Mutating a nanobody against SH3 domain-binding glutamic acid-rich-like protein

The target was the SH3 domain-binding glutamic acid-rich-like protein of teleost fish.

Target sequence: MSVVVYFSSAGGSREVKQQQNEIFQFLDAKKIIYRTLDITQSPDLKDEMRKKVGNPSAIPPQVFNGDKYCGDYQAFFNAVEDGKPEKFFKL

Starting nanobody, numbered sequentially along the chain: QVQLVESGGALVQPGGSLRLSCAASGFTVSTSFMRWYRQAPGKEREWVAYIGPYSLFTSYEDSVKGRFTISRDDARNTVYLQMNSLKPEDTAVYYCAKLTVRSGRYEVASWGQGTQVTVSS

Computed backbone of the complex, before any changes:
Amino acid sequence: MSVVVYFSSAGGSREVKQQQNEIFQFLDAKKIIYRTLDITQSPDLKDEMRKKVGNPSAIPPQVFNGDKYCGDYQAFFNAVEDGKPEKFFKL
Amino acid sequence: QVQLVESGGALVQPGGSLRLSCAASGFTVSTSFMRWYRQAPGKEREWVAYIGPYSLFTSYEDSVKGRFTISRDDARNTVYLQMNSLKPEDTAVYYCAKLTVRSGRYEVASWGQGTQVTVSS
Repeated sequence: MSVVVYFSSAGGSREVKQQQNEIFQFLDAKKIIYRTLDITQSPDLKDEMRKKVGNPSAIPPQVFNGDKYCGDYQAFFNAVEDGKPEKFFKL
Repeated sequence: QVQLVESGGALVQPGGSLRLSCAASGFTVSTSFMRWYRQAPGKEREWVAYIGPYSLFTSYEDSVKGRFTISRDDARNTVYLQMNSLKPEDTAVYYCAKLTVRSGRYEVASWGQGTQVTVSS
């Protein structure tokens, strides 16, 4: 199983860019292997992300582990506040 | 109950340094999303520095980048703001804040009382 993060290199808002970076820095610090998919590289990737989430309005970041949906930044934030951020990644 | 108590504000000369402290109770700083804000006379309160959980990420407002450093001591449940090369423009009341996220946006869940920093000769 492998963690995949859909993100936007264009950043959108400053907050979205910061939120994406927080997830990446957490993964890097915990030495969790992951891949990234930049939705700005293809409209197909943005559509794929939204289809996999099941929400046509979904915005990055969106995190998966294999076929399992881990969540968006709100879910990551909640898991961190609960003291259980590794559970967010379904490892 | 959540409480944030700032201290360390003082009158300093331009070019001087200060370290502000924000003692937290009612929650754990190490897993929290924290900011320092400041409010200069006649201006709106604005964020200055941010520290995320586990000290994995920090960010700064452009005007303080390179001069201010946010940090924390998890054992003392305290957040710090080290302020170097202070300028008169840094004169403000400084507030510590605990953030929450609503609908994917940061909001302040709790404010401290503020501590006054004055940079003047």

Every structure here, and every gain, loss or tie, was computed rather than measured.

The first step changed binder threonine 31 to leucine, at a CDR1 position that grazed target Val80 and Glu81. If tested, this variant should come out about level with the starting design. Leucine also brushed target Gly83 but apparently stayed too peripheral to matter, and it was not kept.

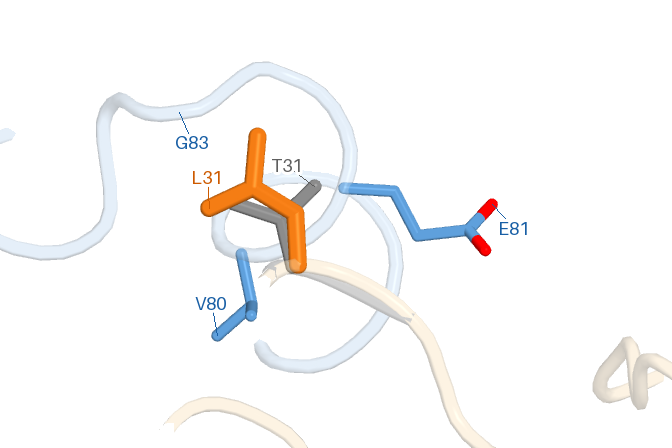
Threonine 31 to leucine, with the old side chain gray, the new one orange, and target Val80, Glu81 and Gly83 blue. The close-ups each come from a single predicted structure, whose polar contacts are dashed; a bond that most other predictions lack is treated as absent in the text.

Next came phenylalanine 57 to tyrosine in CDR2 and valine 101 to phenylalanine in CDR3. Phe57 had rested on target Glu22 and Gln25, and Val101 on target Tyr73, Gln74 and Phe77. The pair was predicted to gain affinity and became the working design. Tyr57 lay along target Gln18, Asn21 and Glu22, hydrogen bonding to Asn21, while Phe101 kept valine's contacts and reached target Gln19. Either the hydroxyl on a polar surface or the larger ring beside target aromatics could have outweighed the hydrogen bonds lost elsewhere in CDR3.

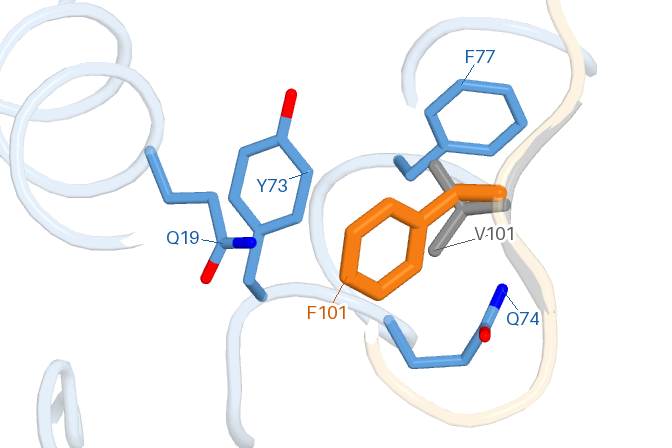
Valine 101 to phenylalanine, with target Gln19, Tyr73, Gln74 and Phe77.

The following step combined phenylalanine 33 to glutamine, threonine 100 to tryptophan and arginine 105 to histidine. Phe33 had sat against target Glu22, Phe77 and Val80, while the other two skimmed target Phe77 and Glu15, respectively. Modelling suggested much looser binding. No reliable complex emerged, so loss of the Phe33 ring was only one possible cause.

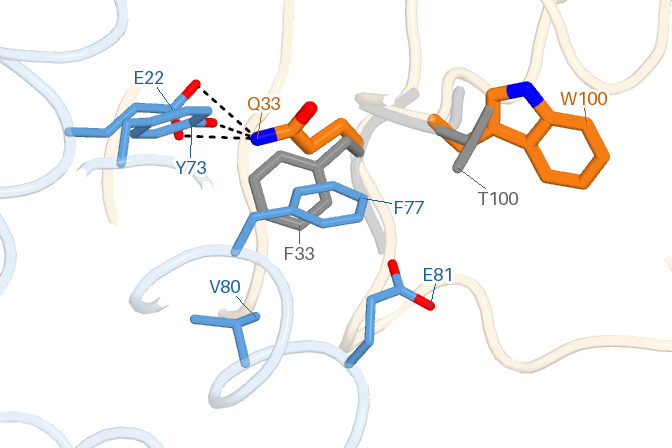
Phenylalanine 33 to glutamine and threonine 100 to tryptophan, with target Glu22, Phe77 and Val80.

Valine 29 to phenylalanine altered a CDR1 residue with no consistent target contact. By prediction, the variant probably bound more strongly, and it was carried forward. Phe29 also stayed off the target, but binder Phe33 now met target Glu81, and binder Tyr106 met target Phe77. The effect may have been indirect, through the seating of the loops.

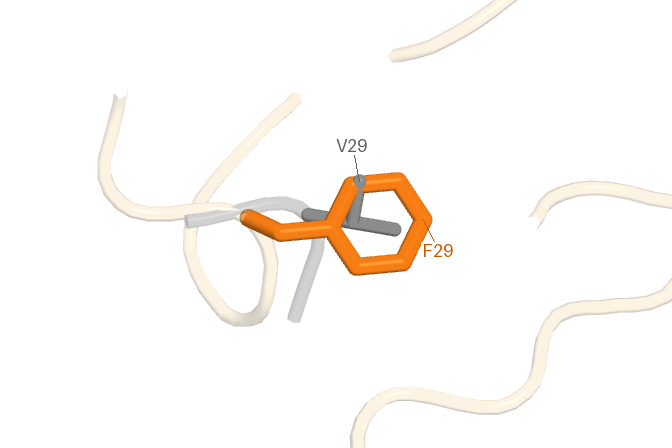
Valine 29 to phenylalanine, with no target residue close enough to draw.

Leucine 56 to histidine was paired with leucine 99 to arginine. Leu56 had covered target Phe26 and Ala29, and Leu99 had lightly touched target Phe77 and Glu81. The computed verdict was a large loss. Arg99 formed a salt bridge with target Glu22, but His56 let go of the hydrophobic patch. Losing either leucine may have cost more than the bridge repaid.

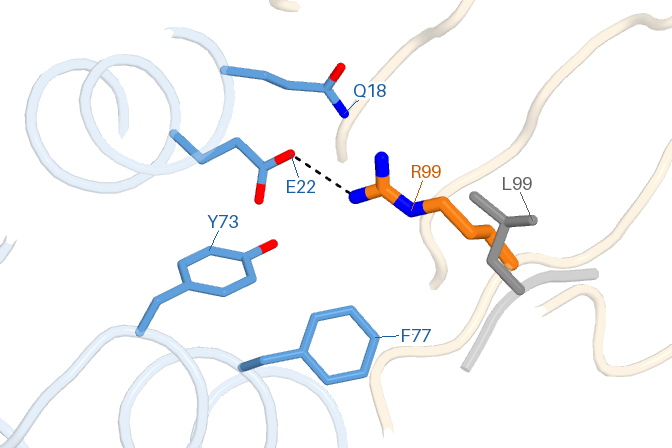
Leucine 99 to arginine, with target Gln18, Glu22, Tyr73 and Phe77.

Leucine 99 to tyrosine then changed that same CDR3 residue near target Phe77 and Glu81. In a test, it would be expected to fall far behind the working design. Tyrosine made the same faint contacts, while binder Tyr106 left target Phe77 and picked up Glu15. Perhaps the bulkier ring disturbed the shape of the loop.

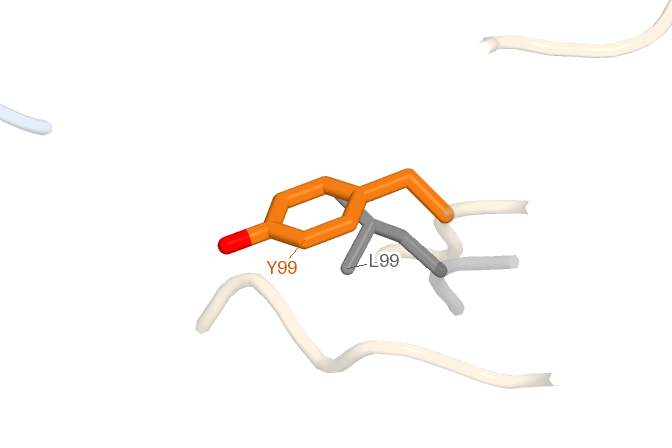
Leucine 99 to tyrosine, with no target residue close enough to draw.

Glycine 52 to lysine added a side chain where CDR2 just reached target Glu22. The variant was predicted to lose a great deal of affinity. It could not be placed on the target with confidence. Lysine beside glutamate looked attractive electrostatically, but there may have been no room for it.

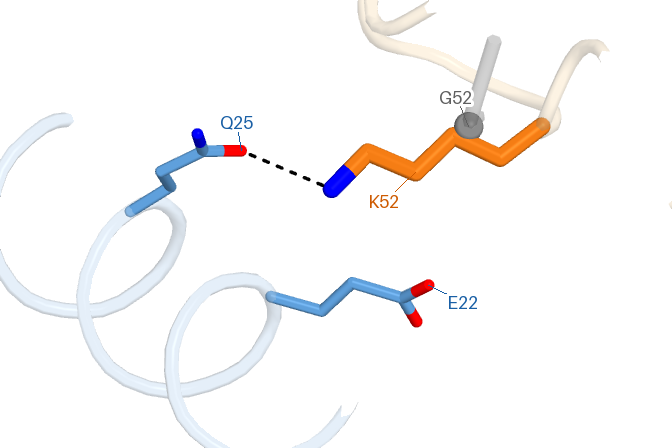
Glycine 52 to lysine, with target Glu22 and Gln25.

Leucine 56 to isoleucine reshaped the side chain lying on target Phe26 and Ala29. The modelled complex suggested tighter binding, and this became the working design. Ile56 held both contacts and added target Gln25, while binder Thr31 settled against target Glu81. Branching nearer the backbone probably fitted this helix better while preserving the hydrophobic contact.

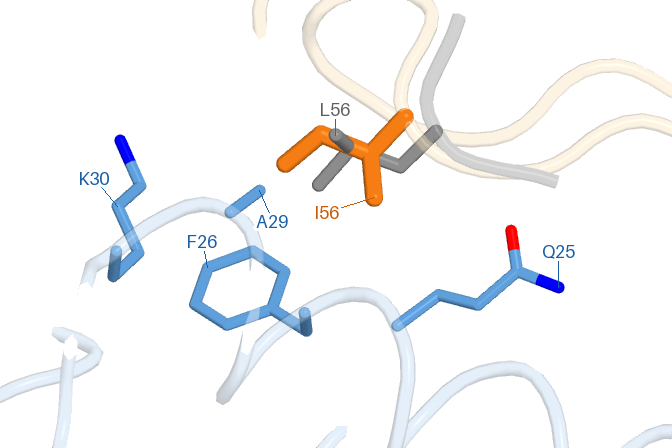
Leucine 56 to isoleucine, with target Gln25, Phe26, Ala29 and Lys30.

Phenylalanine 33 to tyrosine came with tyrosine 57 to leucine. Phe33 had contacted target Phe77 and Val80, and Tyr57 had spanned target Gln18, Asn21, Glu22 and Gln25. The variant probably bound far less strongly, according to the prediction. Tyr33 gained a hydrogen bond to target Glu22, but binder Tyr50 lost its packing there, and Leu57 retained only Glu22. The new bond seemed a poor trade for the lost packing.

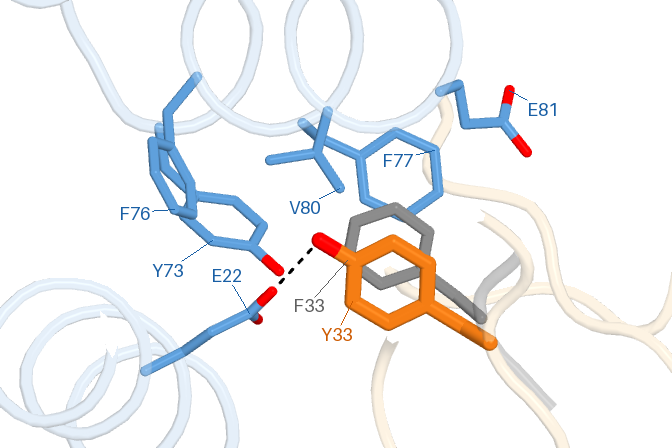
Phenylalanine 33 to tyrosine, with target Glu22, Tyr73, Phe77 and Val80.

Phenylalanine 33 to tyrosine, over target Phe77 and Val80, was then combined with isoleucine 56 to tyrosine, over target Gln25, Phe26 and Ala29. The predicted verdict was a heavy loss. Tyr33 added target Glu22 and Glu81, but Tyr56 gave up target Gln25 and binder Tyr106 came off target Phe77. Either larger side chain might have crowded the interface.

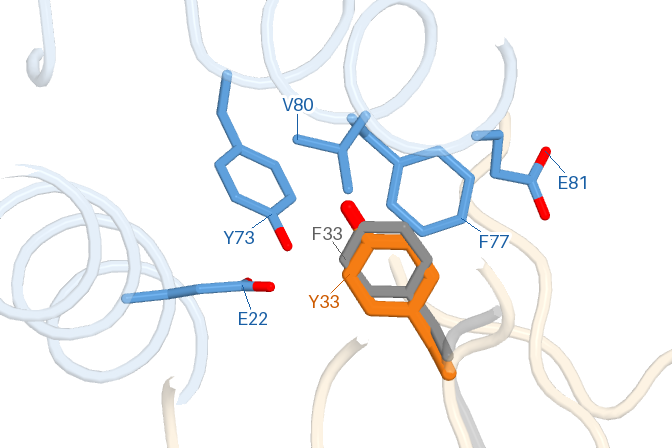
Phenylalanine 33 to tyrosine, with target Glu22, Phe77, Val80 and Glu81.

Tyrosine 57 to leucine, now alone, removed the ring from target Gln18, Asn21, Glu22 and Gln25. If tested, it should come out behind the working design. Leu57 no longer reached Gln18, which suggested that tyrosine covered this polar stretch better. The predicted loss was smaller than when Tyr33 accompanied it, implying that the hydroxyl at binder position 33 had its own cost.

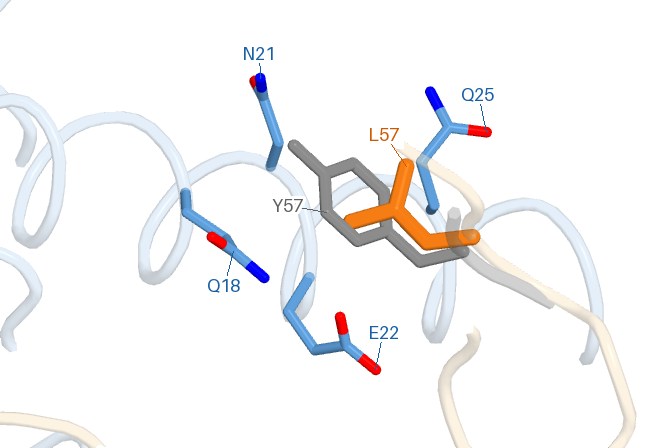
Tyrosine 57 to leucine, with target Gln18, Asn21, Glu22 and Gln25.

Serine 59 to threonine was joined by leucine 99 to tyrosine. Ser59 had grazed target Gln18, and Leu99 target Phe77 and Glu81. Affinity was predicted to drop sharply. Thr59 had no lasting contact, Tyr99 remained marginal, and binder Tyr106 shifted from target Phe77 toward Glu15, Gln18 and Gln19. Given its earlier result, Tyr99 was probably enough to explain the loss.

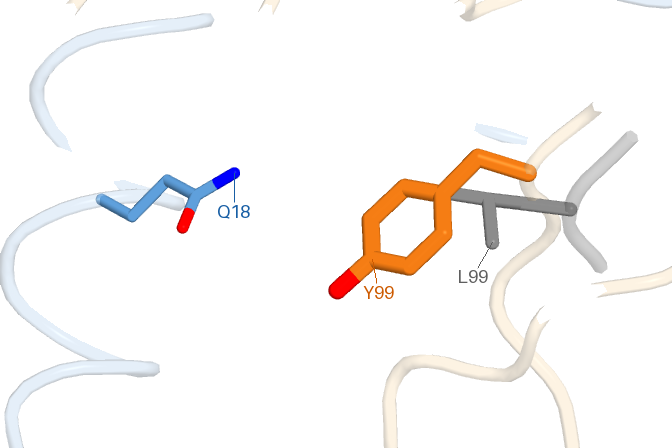
Leucine 99 to tyrosine, with target Gln18.

Another step brought together tyrosine 50 to threonine, glycine 52 to histidine and phenylalanine 101 to asparagine. Tyr50 had hydrogen bonded to target Glu22, with Gly52 nearby, and Phe101 had lain against target Gln19, Tyr73, Gln74 and Phe77. The modelling pointed to much weaker binding. Without a trustworthy complex, the removal of two rings could not be separated from possible crowding at position 52.

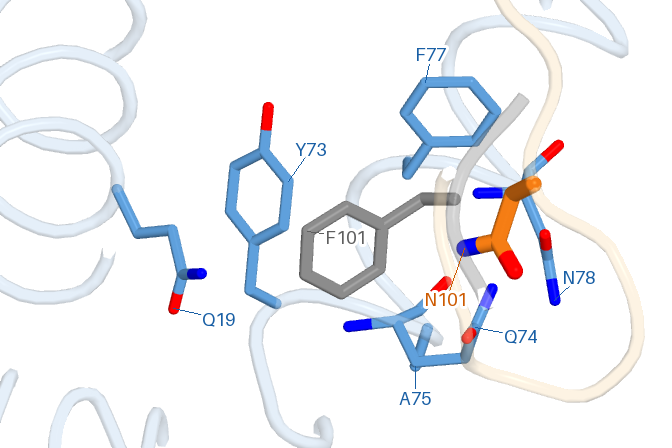
Phenylalanine 101 to asparagine, laid onto the earlier design's pose, with target Gln19, Tyr73, Gln74 and Phe77.

Alanine 109 to serine involved a CDR3 residue that did not engage the target. The variant was expected to bind about as strongly, and alanine stayed. Serine found no target partner either, which probably explained the tie.

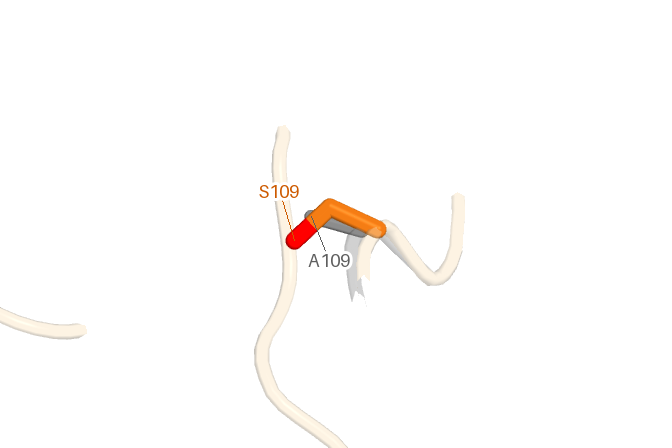
Alanine 109 to serine, with no target residue close enough to draw.

Leucine 99 to isoleucine, threonine 100 to arginine and arginine 102 to glutamate came together. Leu99 had brushed target Phe77 and Glu81, Thr100 target Phe77, and Arg102 target Gln74. The computed verdict was neutral, and the working design stood. Those light contacts persisted. Binder Tyr50 gained a hydrogen bond to target Tyr73, while binder Tyr106 lost its hold on target Glu22 and Phe77. Isoleucine seemed an acceptable stand-in for leucine, at least in this company.

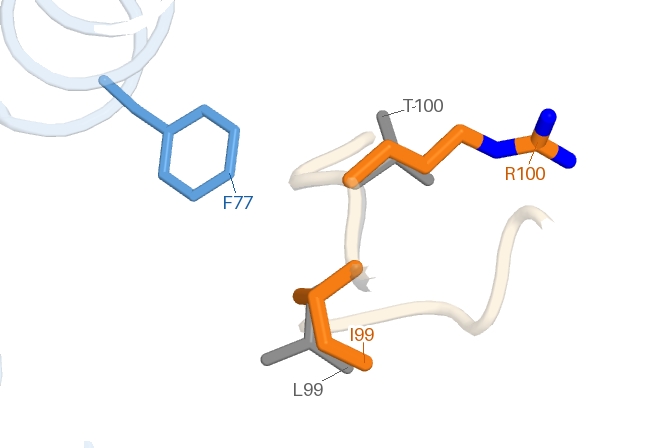
Leucine 99 to isoleucine and threonine 100 to arginine, with target Phe77.

Leucine 99 to glutamate put a negative charge at the position skirting target Phe77 and Glu81. If tested, it should trail the working design by a wide margin. Glu99 touched the target just as lightly, and binder Tyr106 left target Phe77. That contact had also gone in the neutral step before, so it was an incomplete explanation. Repulsion from target Glu81 or poorer packing within the loop may have contributed.

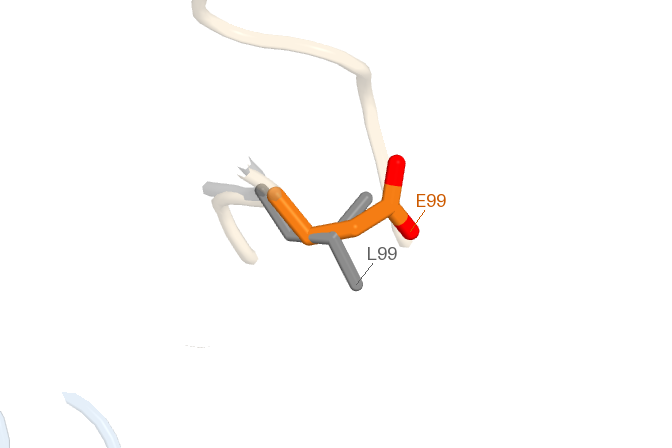
Leucine 99 to glutamate, with no target residue close enough to draw.

Phenylalanine 33 to serine shortened the side chain resting on target Phe77 and Val80. The variant was predicted to lose affinity. Serine still reached Phe77 but not Val80, and was presumably too small and polar for this hydrophobic surface.

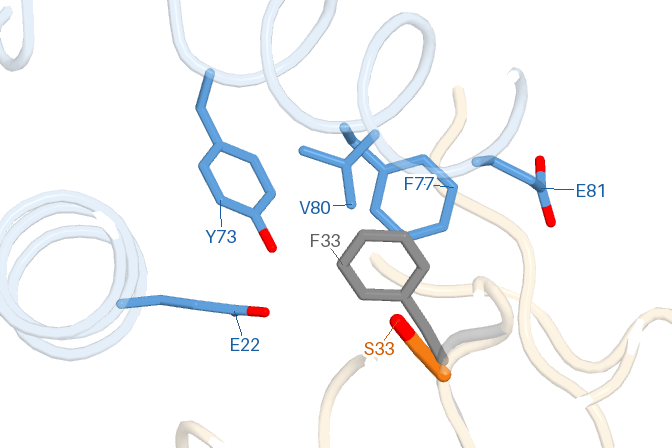
Phenylalanine 33 to serine, with target Glu22, Phe77 and Val80.

Proline 53 to alanine was combined with threonine 100 to arginine and arginine 102 to glutamate. Pro53 had pressed against target Val80, while the other two grazed target Phe77 and Gln74. The modelled complex suggested tighter binding, and all three entered the working design. Ala53 eased away from Val80 and the two light contacts were unchanged. Binder Tyr54 now met target Phe26, binder Phe33 met target Glu22, and binder Tyr50 hydrogen bonded to target Tyr73. Since the CDR3 pair had appeared in a neutral variant, removing proline may have helped by relaxing CDR2, although no step isolated it.

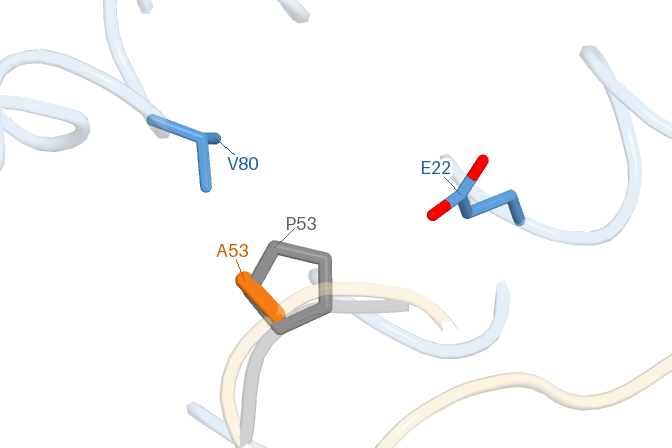
Proline 53 to alanine, with target Glu22 and Val80.

Tyrosine 50 to glutamate was paired with phenylalanine 101 to methionine. Tyr50 had hydrogen bonded to target Glu22 and Tyr73, and Phe101 had contacted target Gln19, Tyr73, Gln74 and Phe77. By prediction, the variant probably bound far less strongly. Glu50 lost those bonds and only skimmed target Gln18, while Met101 lost target Gln19 and the backbone hydrogen bond to Gln74. An acid near target Glu22 was a likely liability, though either mutation could have contributed.

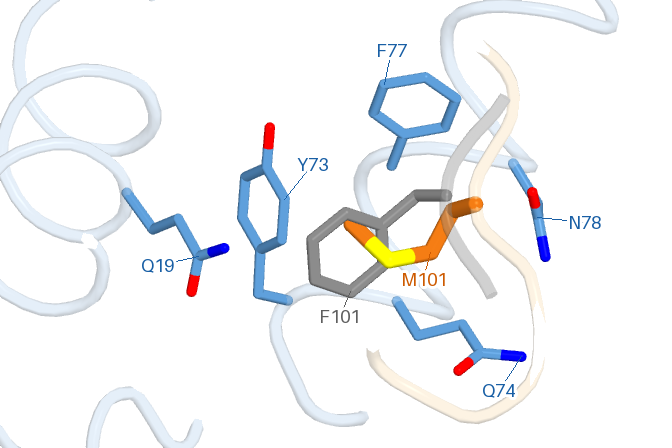
Phenylalanine 101 to methionine, with target Gln19, Tyr73, Gln74 and Phe77.

The best design overall carried Phe29, Ala53, Ile56, Tyr57, Arg100, Phe101 and Glu102. It was predicted to bind far better than the starting nanobody, with a confidently modelled interface.

Final sequence: QVQLVESGGALVQPGGSLRLSCAASGFTFSTSFMRWYRQAPGKEREWVAYIGAYSIYTSYEDSVKGRFTISRDDARNTVYLQMNSLKPEDTAVYYCAKLRFESGRYEVASWGQGTQVTVSS

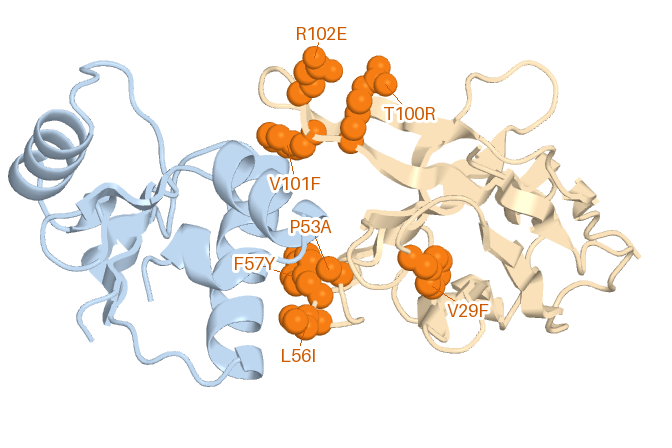
The final complex, with the target pale blue, the binder pale orange and the mutated side chains as orange spheres.

Against this helical site, the predictions favored a largely aromatic binding face. Binder Phe33 covered target Phe77 and Val80, while binder Phe101 and Tyr106 gathered around target Tyr73 and Phe77. Tyrosines suited the polar parts, with binder Tyr50 bonding to target Glu22 and Tyr73, and binder Tyr57 lying along the helix from target Gln18 to Gln25. At target Phe26 and Ala29, isoleucine was the best residue tried at binder position 56. Two polar anchors were never varied: the salt bridge from binder Lys98 to target Glu81, and the backbone hydrogen bond from binder Tyr60 to target Arg14.

The predictions also favored care at binder positions with little direct contact, namely phenylalanine at 29, glycine at 52, and leucine or perhaps isoleucine at 99. They argued against shrinking the interface rings, adding a hydroxyl at 33, putting a large side chain at 52, or placing a charged or aromatic residue at 99, even where a new hydrogen bond or salt bridge could form.